The target is mannose-6-phosphate isomerase from Candidatus Peregrinibacteria: MFPVLTNKAMKLRIEEAVAVLKEPWSPVEIGWFNDQVIRLALFRGEYHWHIHEREDEAFLVHNGKLTIQLRDRENIVLHAGEMGVVPKGTEHCPKCEKDTYVLMIEPATLQSEGDR

The starting binder is a 119-residue nanobody (VHH): EVQLVESGGGLVKPGGSLRLSCAASGFTLNTYTMAWFRQAPGKEREFVSKINFFGYSKYADSVKGRFTISRDNAKNSLYLQMNSLRAEDTAVYYCARSNYRALYFSWIWGQGTLVTVSS

Predicted structure:
């Protein structure tokens, strides 16, 4: 069976994905591999405190500066080219002082259900 | 107003082929993840295939190798080519668009088109 039946190997420049972003906190999905998804989003200001009970989440800063606030622990500060992992069950809140473009690498289980 | 209008459903014999279309309006198709789902009578809606803004696609195992998702940005339309159809492919097929609000994900749905695979 030849691989042309599904996805073929592809290259995406991250700046091409940045160009399609329309609103802060509204990611585009730029890749799917195994049970994971790569999302790219514009972060602006401060999100809210939250926990992912069943999922680790990786953050990689493409451009800008991201502070990941952690409950009762030192914050993680990520500059462009840096990444951090927030383990499942860790309460956190991302914030930034300037527009920051962030890749999120996380299990696809973070997608909402299709029914409304 | 965002609208998704599916068409191309119908009655087809097992082993046959059918091409579904989804005309999008109120947004530019090429910047979103687009998907097909289906719902058979008495069952929950299930994932069939998705394609991102870049053209990267994924399929449910049950349709892999038989169905092909594609899009035409000039016509702002999404397609599903269905080959080697089986009775279990009988369902209402829905076009869907990704919708992110404050990082929460949801789908925006079309009204559906019925595909019946029957002798």
């Amino acid at each position: 069976m030849f691989p042309v039946l599904t996805n073929k190997a592809m290259k995406l420049r991250i700046e091409e994905a940045v160009a399609v972003l329309k609103e802060p906190w509204s990611p585009v999905e730029i890749g799917w591999f195994n049970d994971q998804v790569i999302r790219l989003a514009l972060f602006r200001g401060e999100y809210h405190w939250h926990i992912h009970e069943r999922e680790d989440e990786a953050f990689l800063v493409h451009n800008g500066k991201l502070t990941i606030q952690l409950r009762d622990r030192e914050n993680i500060v990520l500059h462009a080219g840096e990444m951090g992992v927030v383990p499942k069950g860790t309460e956190h809140c991302p914030k930034c002082e300037k527009d920051t473009y962030v890749l999120m690498i996380e299990p696809a289980t973070l997608q909402s259900e299709g029914d409304r | 107003e965002v609208q998704l209008v599916e068409s191309g459903g119908g009655l087809v014999k097992p082993g046959g082929s059918l091409r579904l279309s989804c005309a999008a309006s109120g947004f530019t198709l090429n910047t979103y993840t687009m998907a097909w789902f289906r719902q058979a009578p008495g069952k929950e809606r299930e994932f069939v295939s998705k394609i991102n803004f870049f053209g990267y696609s994924k399929y449910a195992d049950s349709v892999k190798g038989r169905f092909t998702i594609s899009r035409d940005n000039a016509k702002n339309s999404l397609y599903l080519q269905m080959n080697s159809l089986r009775a279990e492919d009988t369902a209402v097929y829905y076009c869907a668009r990704s919708n992110y609000r404050a990082l929460y994900f949801s789908w925006i749905w079309g009204q559906g088109t019925l595909v019946t695979v029957s002798s």

Residues are numbered sequentially along each chain, not by an antibody scheme. In the starting complex, the binder's CDR2 covers a largely hydrophobic stretch of the target: loop residues Met10 and Leu12, helix residues Ala17 and Val20, and strand residues Val28, Ile30 and Trp32. CDR3 lies along the target's Trp25 to Pro27 loop and reaches its Glu29, Arg39 and Tyr47.

All structures and binding effects here are computed, not measured. Each candidate is compared with the parent, the best design up to that point.

## Candidate 1: Phe54Ser

Binder Phe54, in CDR2, rests against target Leu12. Computationally, the binder carrying Phe54Ser binds far less favorably than the parent. It cannot be placed reliably on the target, so its contacts are unknown. A small polar serine probably leaves bare the hydrophobic surface that the ring covers. The parent stays.

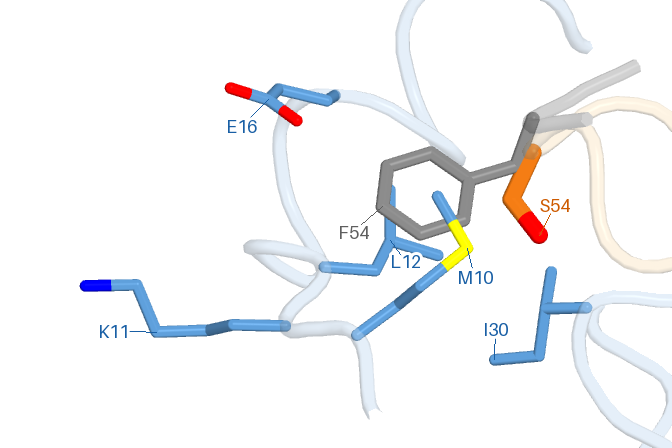
Phe54Ser laid onto the parent's pose, with the old side chain gray, the new one orange, and target Met10, Lys11, Leu12, Glu16 and Ile30 blue. Each close-up shows one of several predicted models, with close polar atoms joined by dashes; some don't hold up in repeat predictions, and the text doesn't count them.

## Candidate 2: Ser57Arg and Leu103Met

In CDR2, Ser57 hydrogen-bonds to target Asn7 through both backbone and side chain. In CDR3, Leu103 touches target Trp25, Pro27 and Tyr47, and its backbone pairs with that of Trp25. Together, Ser57Arg and Leu103Met seem to enhance predicted affinity, and both carry forward.

Arg57 keeps only the backbone bond. Met103 retains the leucine's contacts and adds target Met104 and Ser112. Elsewhere, binder Tyr32 meets target Lys22 and binder Tyr104 meets target Glu113, while binder Tyr100 stops packing against target Arg39. The longer, flexible methionine may fill its niche better, though neither swap is tested alone.

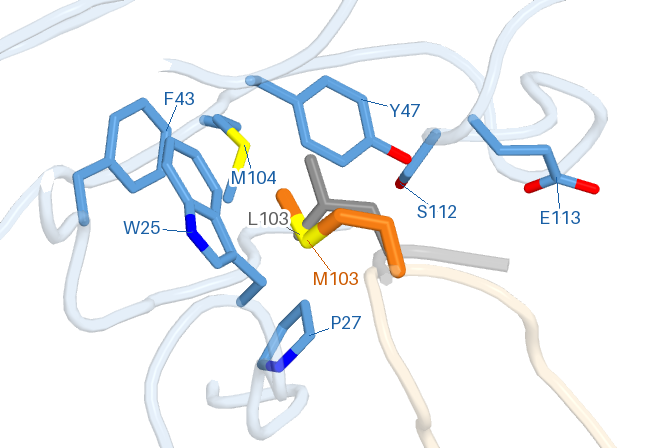
Leu103Met among target Trp25, Pro27, Phe43, Tyr47, Met104, Ser112 and Glu113.

## Candidate 3: Phe105Leu

Phe105, in CDR3, makes no lasting contact with the target in this parent. For modelled binding, Phe105Leu is beneficial, and this candidate becomes the parent. The Leu105 backbone hydrogen-bonds to target Ser112, and binder Met103 now reaches target Ala41. Neither contact involves the leucine side chain, so its effect may be indirect, through how CDR3 settles.

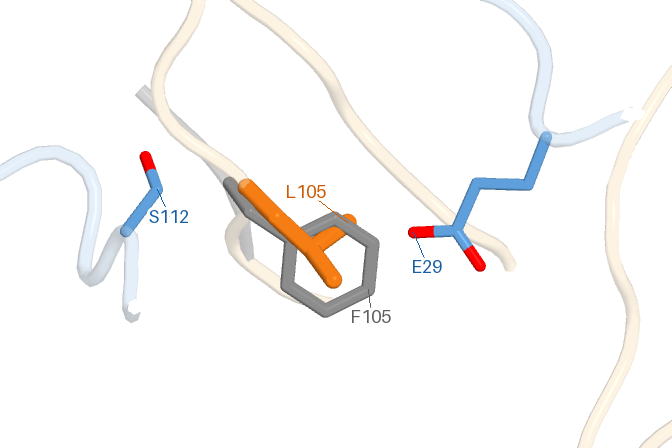
Phe105Leu with target Glu29 and Ser112.

## Candidate 4: Tyr100Pro

Tyr100, in CDR3, lies against target Ser26, Pro27, Glu29 and Arg39. Its side chain hydrogen-bonds to the last two, and its backbone to Ser26. The binder carrying Tyr100Pro is predicted to bind much more weakly than the parent and is dropped. No dependable binding position emerges. Proline lacks the aromatic ring and hydroxyl and also constrains the backbone, any of which could matter.

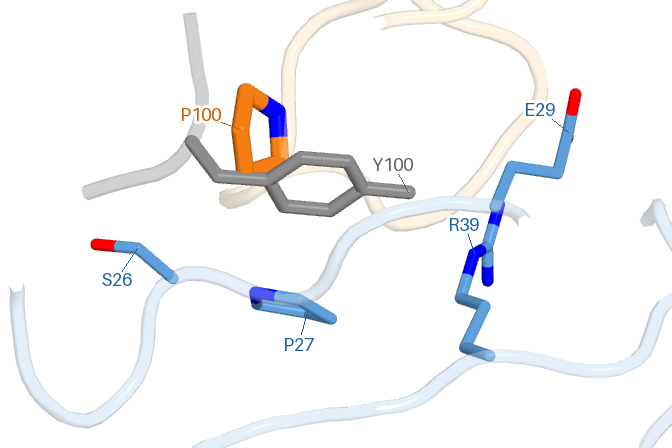
Tyr100Pro beside target Ser26, Pro27, Glu29 and Arg39.

## Candidate 5: Tyr32Leu and Phe54Tyr

Binder Tyr32, in CDR1, touches target Lys22, while binder Phe54 now sits against target Met10, Lys11 and Leu12. Tyr32Leu with Phe54Tyr seems to diminish predicted affinity sharply, so neither is kept. The geometry of the complex is uncertain. Burying a new hydroxyl at position 54 could be costly, but losing the CDR1 ring could equally be responsible.

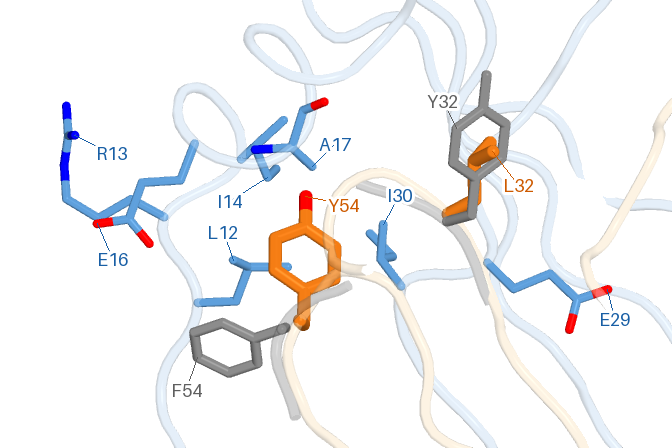
Phe54Tyr and Tyr32Leu laid onto the parent's pose, with target Leu12, Arg13, Ile14, Glu16, Ala17, Glu29 and Ile30.

## Candidate 6: Arg57Asn

Binder Arg57 holds target Asn7 through a backbone hydrogen bond. For predicted binding, Arg57Asn is essentially inconsequential, and the parent keeps arginine. Asn57 makes the same bond, which needs no particular side chain. This tolerance suggests, without proving, that Met103 matters more in candidate 2.

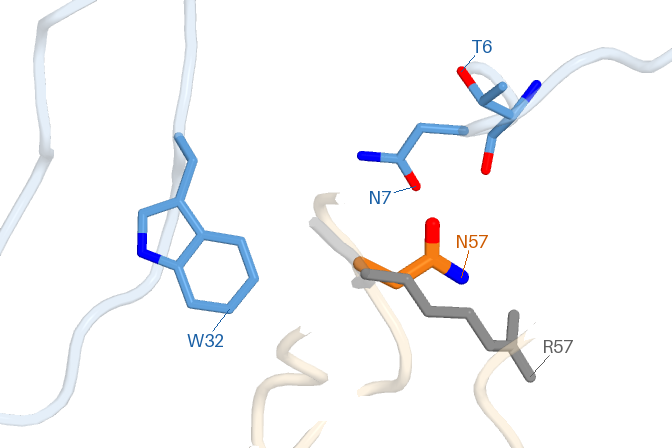
Arg57Asn near target Thr6, Asn7 and Trp32.

## Candidate 7: Tyr56Gln

Tyr56, in CDR2, leans on target Asn7, Met10 and Trp32. Computationally, the binder carrying Tyr56Gln binds more favorably than the parent and replaces it.

Gln56 contacts target Met10, Gly31 and Trp32 and hydrogen-bonds to the Trp32 backbone. Binder Phe53 and Phe54 both gain target Glu16, and Phe54 also gains target Arg13. Binder Thr31 loses its hydrogen bond to target Lys22, binder Tyr32 leaves that lysine, and a salt bridge from binder Lys50 to target Glu29 disappears. The slimmer amide probably satisfies an exposed backbone group on the strand while letting the neighboring rings sit closer to the helix.

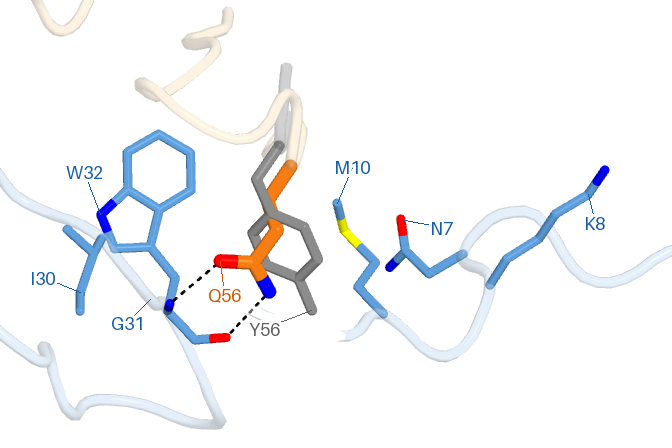
Tyr56Gln with target Asn7, Lys8, Met10, Ile30, Gly31 and Trp32.

## Candidate 8: Tyr100Glu

Binder Tyr100 still covers target Ser26 and Pro27, and both touches and hydrogen-bonds to target Glu29 and Arg39. Tyr100Glu seems to diminish computed affinity greatly, and tyrosine stays. The placement is too doubtful for contacts to be read. Glutamate might pair with the arginine, but would also bring negative charge near target Glu29. Taken with the proline result, this points to a need for the ring and its neutral hydroxyl.

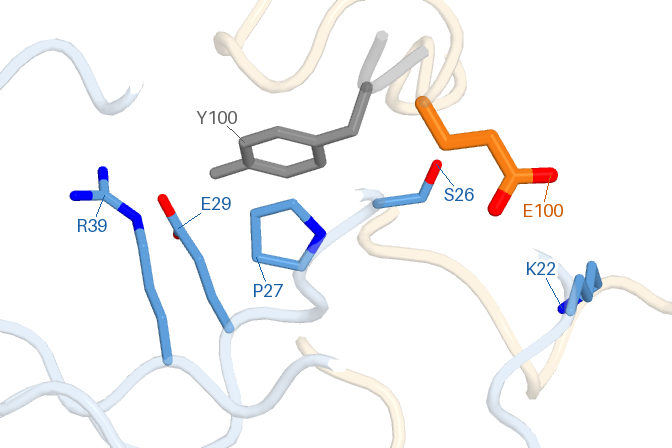
Tyr100Glu with target Lys22, Ser26, Pro27, Glu29 and Arg39.

## Candidate 9: Asn52Ile

Asn52, in CDR2, abuts target Trp32. For modelled binding, Asn52Ile is harmful, and the parent stands. Ile52 spreads along target Glu29, Ile30, Gly31 and Trp32, and the salt bridge from binder Lys50 returns. However, binder Thr33 loses target Trp32, binder Gln56 loses target Gly31, and binder Lys58 loses its hydrogen bond to the target Asn34 backbone. The branched side chain appears to gain contact at its neighbors' expense.

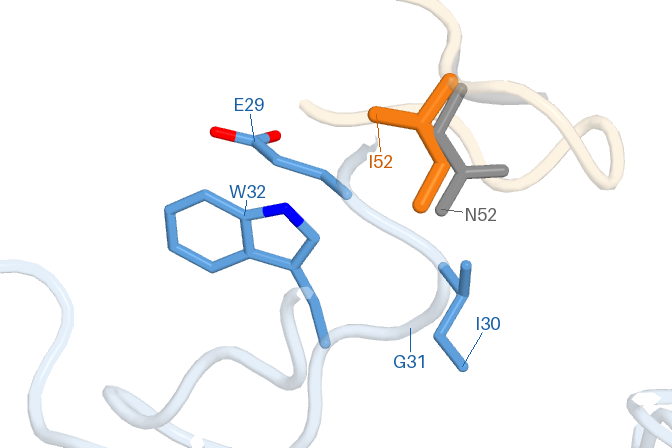
Asn52Ile along target Glu29, Ile30, Gly31 and Trp32.

## Candidate 10: Phe53Tyr and Phe54Trp

In CDR2, Phe53 touches target Glu16, Ala17, Val20 and Val28, and Phe54 touches target Leu12, Arg13, Glu16, Ala17 and Ile30. Computationally, the binder carrying Phe53Tyr and Phe54Trp compares very unfavorably with the parent and is set aside.

Tyr53 trades target Glu16 for Leu12. Trp54 leaves the helix and lies on target Met10, Lys11, Leu12 and Ile30. In CDR3, Tyr100 loses packing with target Arg39, and Met103 with target Ala41. The larger rings may fit poorly enough to shift the whole binder, though their separate effects are unknown.

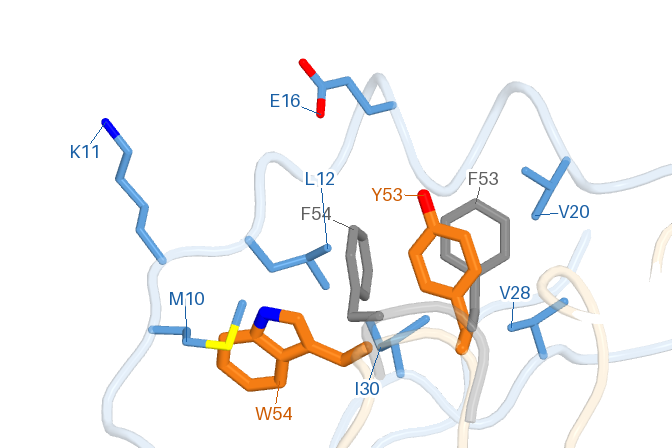
Phe53Tyr and Phe54Trp with target Met10, Lys11, Leu12, Glu16, Val20, Val28 and Ile30.

## Candidate 11: Phe53Arg

Binder Phe53 sits between the target's helix (Glu16, Ala17, Val20) and its strand residue Val28. Phe53Arg seems to cut predicted affinity severely and is not kept. No trustworthy complex results. Despite the nearby glutamate, this spot is mostly nonpolar and probably accommodates a charge poorly.

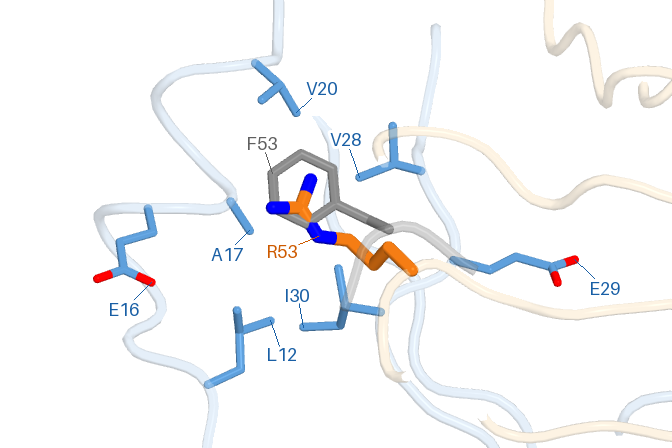
Phe53Arg among target Leu12, Glu16, Ala17, Val20, Val28, Glu29 and Ile30.

## Candidate 12: Leu105Val

In this parent, binder Leu105 only grazes target Glu29. For computed binding, Leu105Val is very harmful, so leucine remains. Val105 brushes target Glu113, while binder Tyr100 loses packing with target Glu29 and binder Met103 with target Ala41. The residue's own contacts do not explain so large an effect. Valine branches close to the backbone and may reshape CDR3.

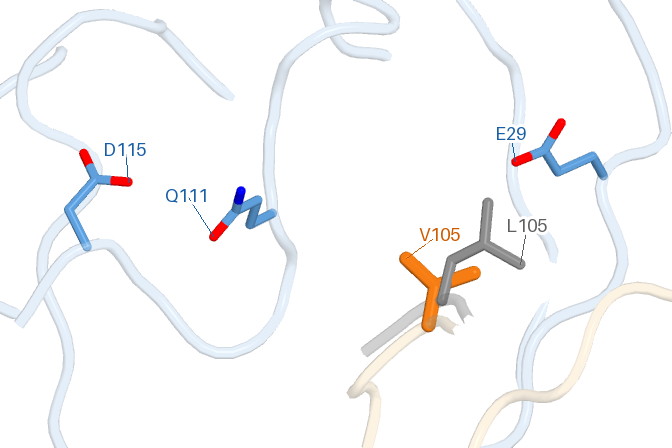
Leu105Val with target Glu29, Gln111 and Asp115.

## Candidate 13: Asn52Phe

Binder Asn52 has target Trp32 as its partner. The binder carrying Asn52Phe is computed to bind far less well than the parent, which stays. Its position on the target is unresolved. As with isoleucine, a bulkier nonpolar group probably crowds the place where CDR2 meets the strand.

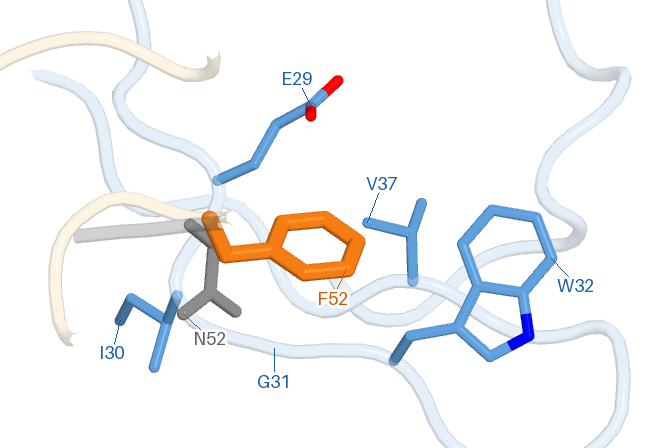
Asn52Phe near target Glu29, Ile30, Gly31, Trp32 and Val37.

## Candidate 14: Lys50Tyr and Phe54Val

In CDR2, Lys50 lies against target Trp32, and Phe54 spans target Leu12, Arg13, Glu16, Ala17 and Ile30. Lys50Tyr with Phe54Val seems to lower modelled affinity steeply, and both are dropped. There is no reliable structure to inspect. Valine may be too short for the ring's site, or tyrosine may crowd the target tryptophan; this pair cannot distinguish the two.

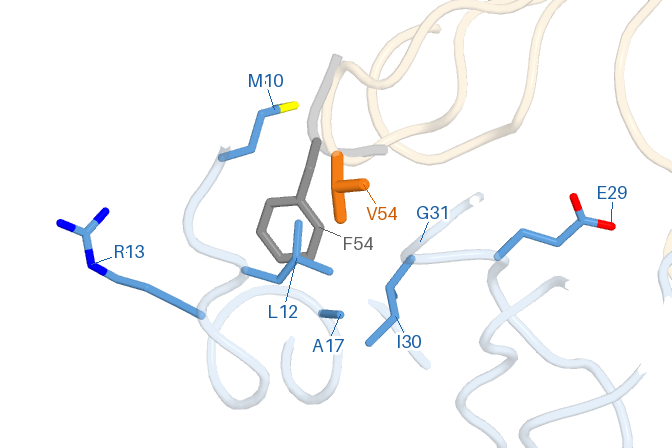
Phe54Val laid onto the parent's pose, with target Met10, Leu12, Arg13, Ala17, Glu29, Ile30 and Gly31.

## Candidate 15: Gln56Ile

Binder Gln56 touches target Met10, Gly31 and Trp32 and bonds to the Trp32 backbone. For predicted binding, Gln56Ile is harmful, and glutamine stays. Ile56 contacts target Leu12 and Trp32, but its side chain cannot hydrogen-bond, and binder Phe53 loses target Val28. The CDR1 contacts with target Lys22 return, as does the salt bridge from binder Lys50 to target Glu29. They apparently do not make up for the amide's bond and the packing around it.

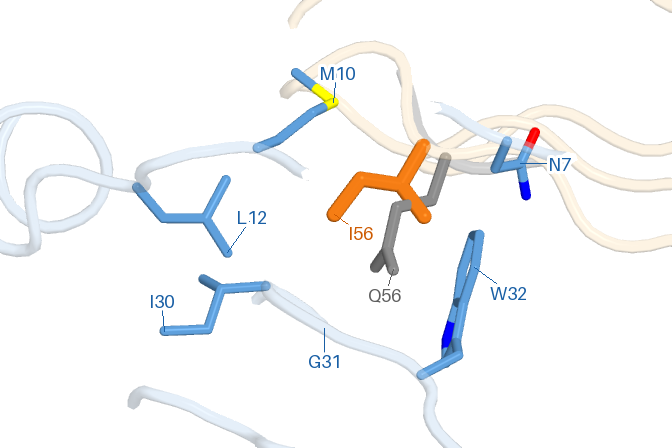
Gln56Ile with target Asn7, Met10, Leu12, Ile30, Gly31 and Trp32.

## Candidate 16: Phe54Leu and Leu105Phe

Binder Phe54 bridges target Leu12, Arg13, Glu16, Ala17 and Ile30, while binder Leu105 skims target Glu29. Computationally, the binder carrying Phe54Leu and Leu105Phe binds less favorably than the parent and does not replace it.

Leu54 reaches only target Met10 and Leu12, and Phe105 finds no stable partner. Binder Phe53 trades target Glu16 for Leu12, binder Gln56 loses target Met10 and Gly31, and binder Met103 gains target Phe43 and Glu113. Both swaps may contribute, since Leu54 misses the helix and Phe105 reverses candidate 3.

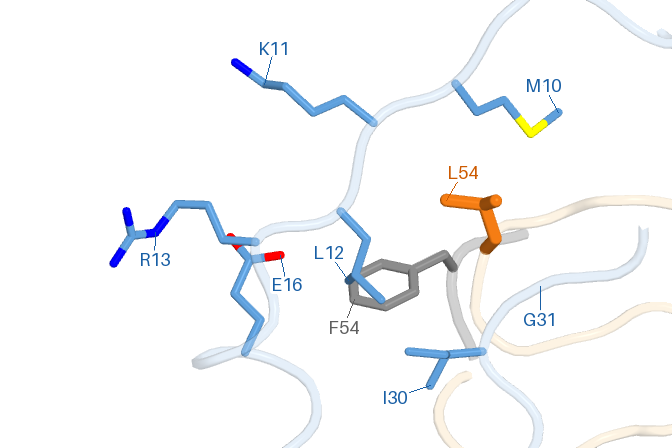
Phe54Leu with target Met10, Lys11, Leu12, Arg13, Glu16, Ile30 and Gly31.

## The resulting design

The best design is candidate 7, which carries Tyr56Gln, Ser57Arg, Leu103Met and Phe105Leu and is predicted to bind far better than the start.

Its sequence is: EVQLVESGGGLVKPGGSLRLSCAASGFTLNTYTMAWFRQAPGKEREFVSKINFFGQRKYADSVKGRFTISRDNAKNSLYLQMNSLRAEDTAVYYCARSNYRAMYLSWIWGQGTLVTVSS

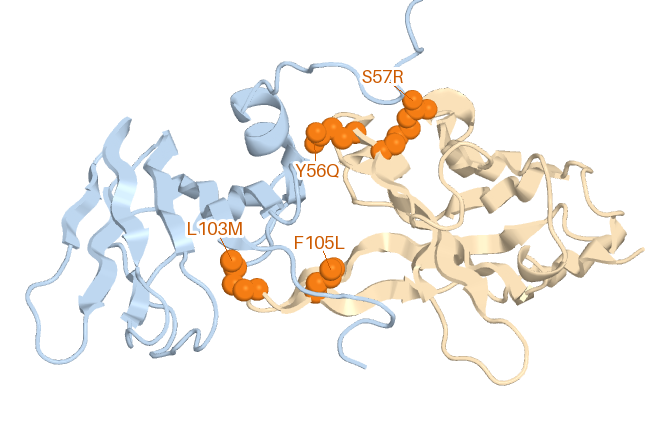
The whole final complex, with the target pale blue, the binder pale orange, and side chains that differ from the start as orange spheres.

## What this target wants

In CDR2, the predictions favor phenylalanine at binder positions 53 and 54, against the patch formed by target Leu12, Ala17, Val20, Val28 and Ile30. Arginine at 53 and serine at 54 are each strongly disfavored. Other aromatic or aliphatic residues also fare worse, although they appear only in paired swaps. Beside target Trp32, amides are preferred: a compact asparagine at binder position 52, and a glutamine at 56 that reaches the target backbone. Binder position 57 bonds through its own backbone and accepts arginine or asparagine.

In CDR3, the predictions favor Tyr100, which hydrogen-bonds to target Glu29 and Arg39, and probably Met103, nestled among target Trp25, Pro27, Ala41, Tyr47 and Met104. At binder position 105, leucine is preferred to phenylalanine and valine despite little direct contact.

The changes to avoid, by these predictions, are removing the rings at binder positions 53, 54 or 100, adding nonpolar bulk at 52, and giving up the hydrogen bond at 56. An extra contact or salt bridge is not expected to help if it unseats the residues around it.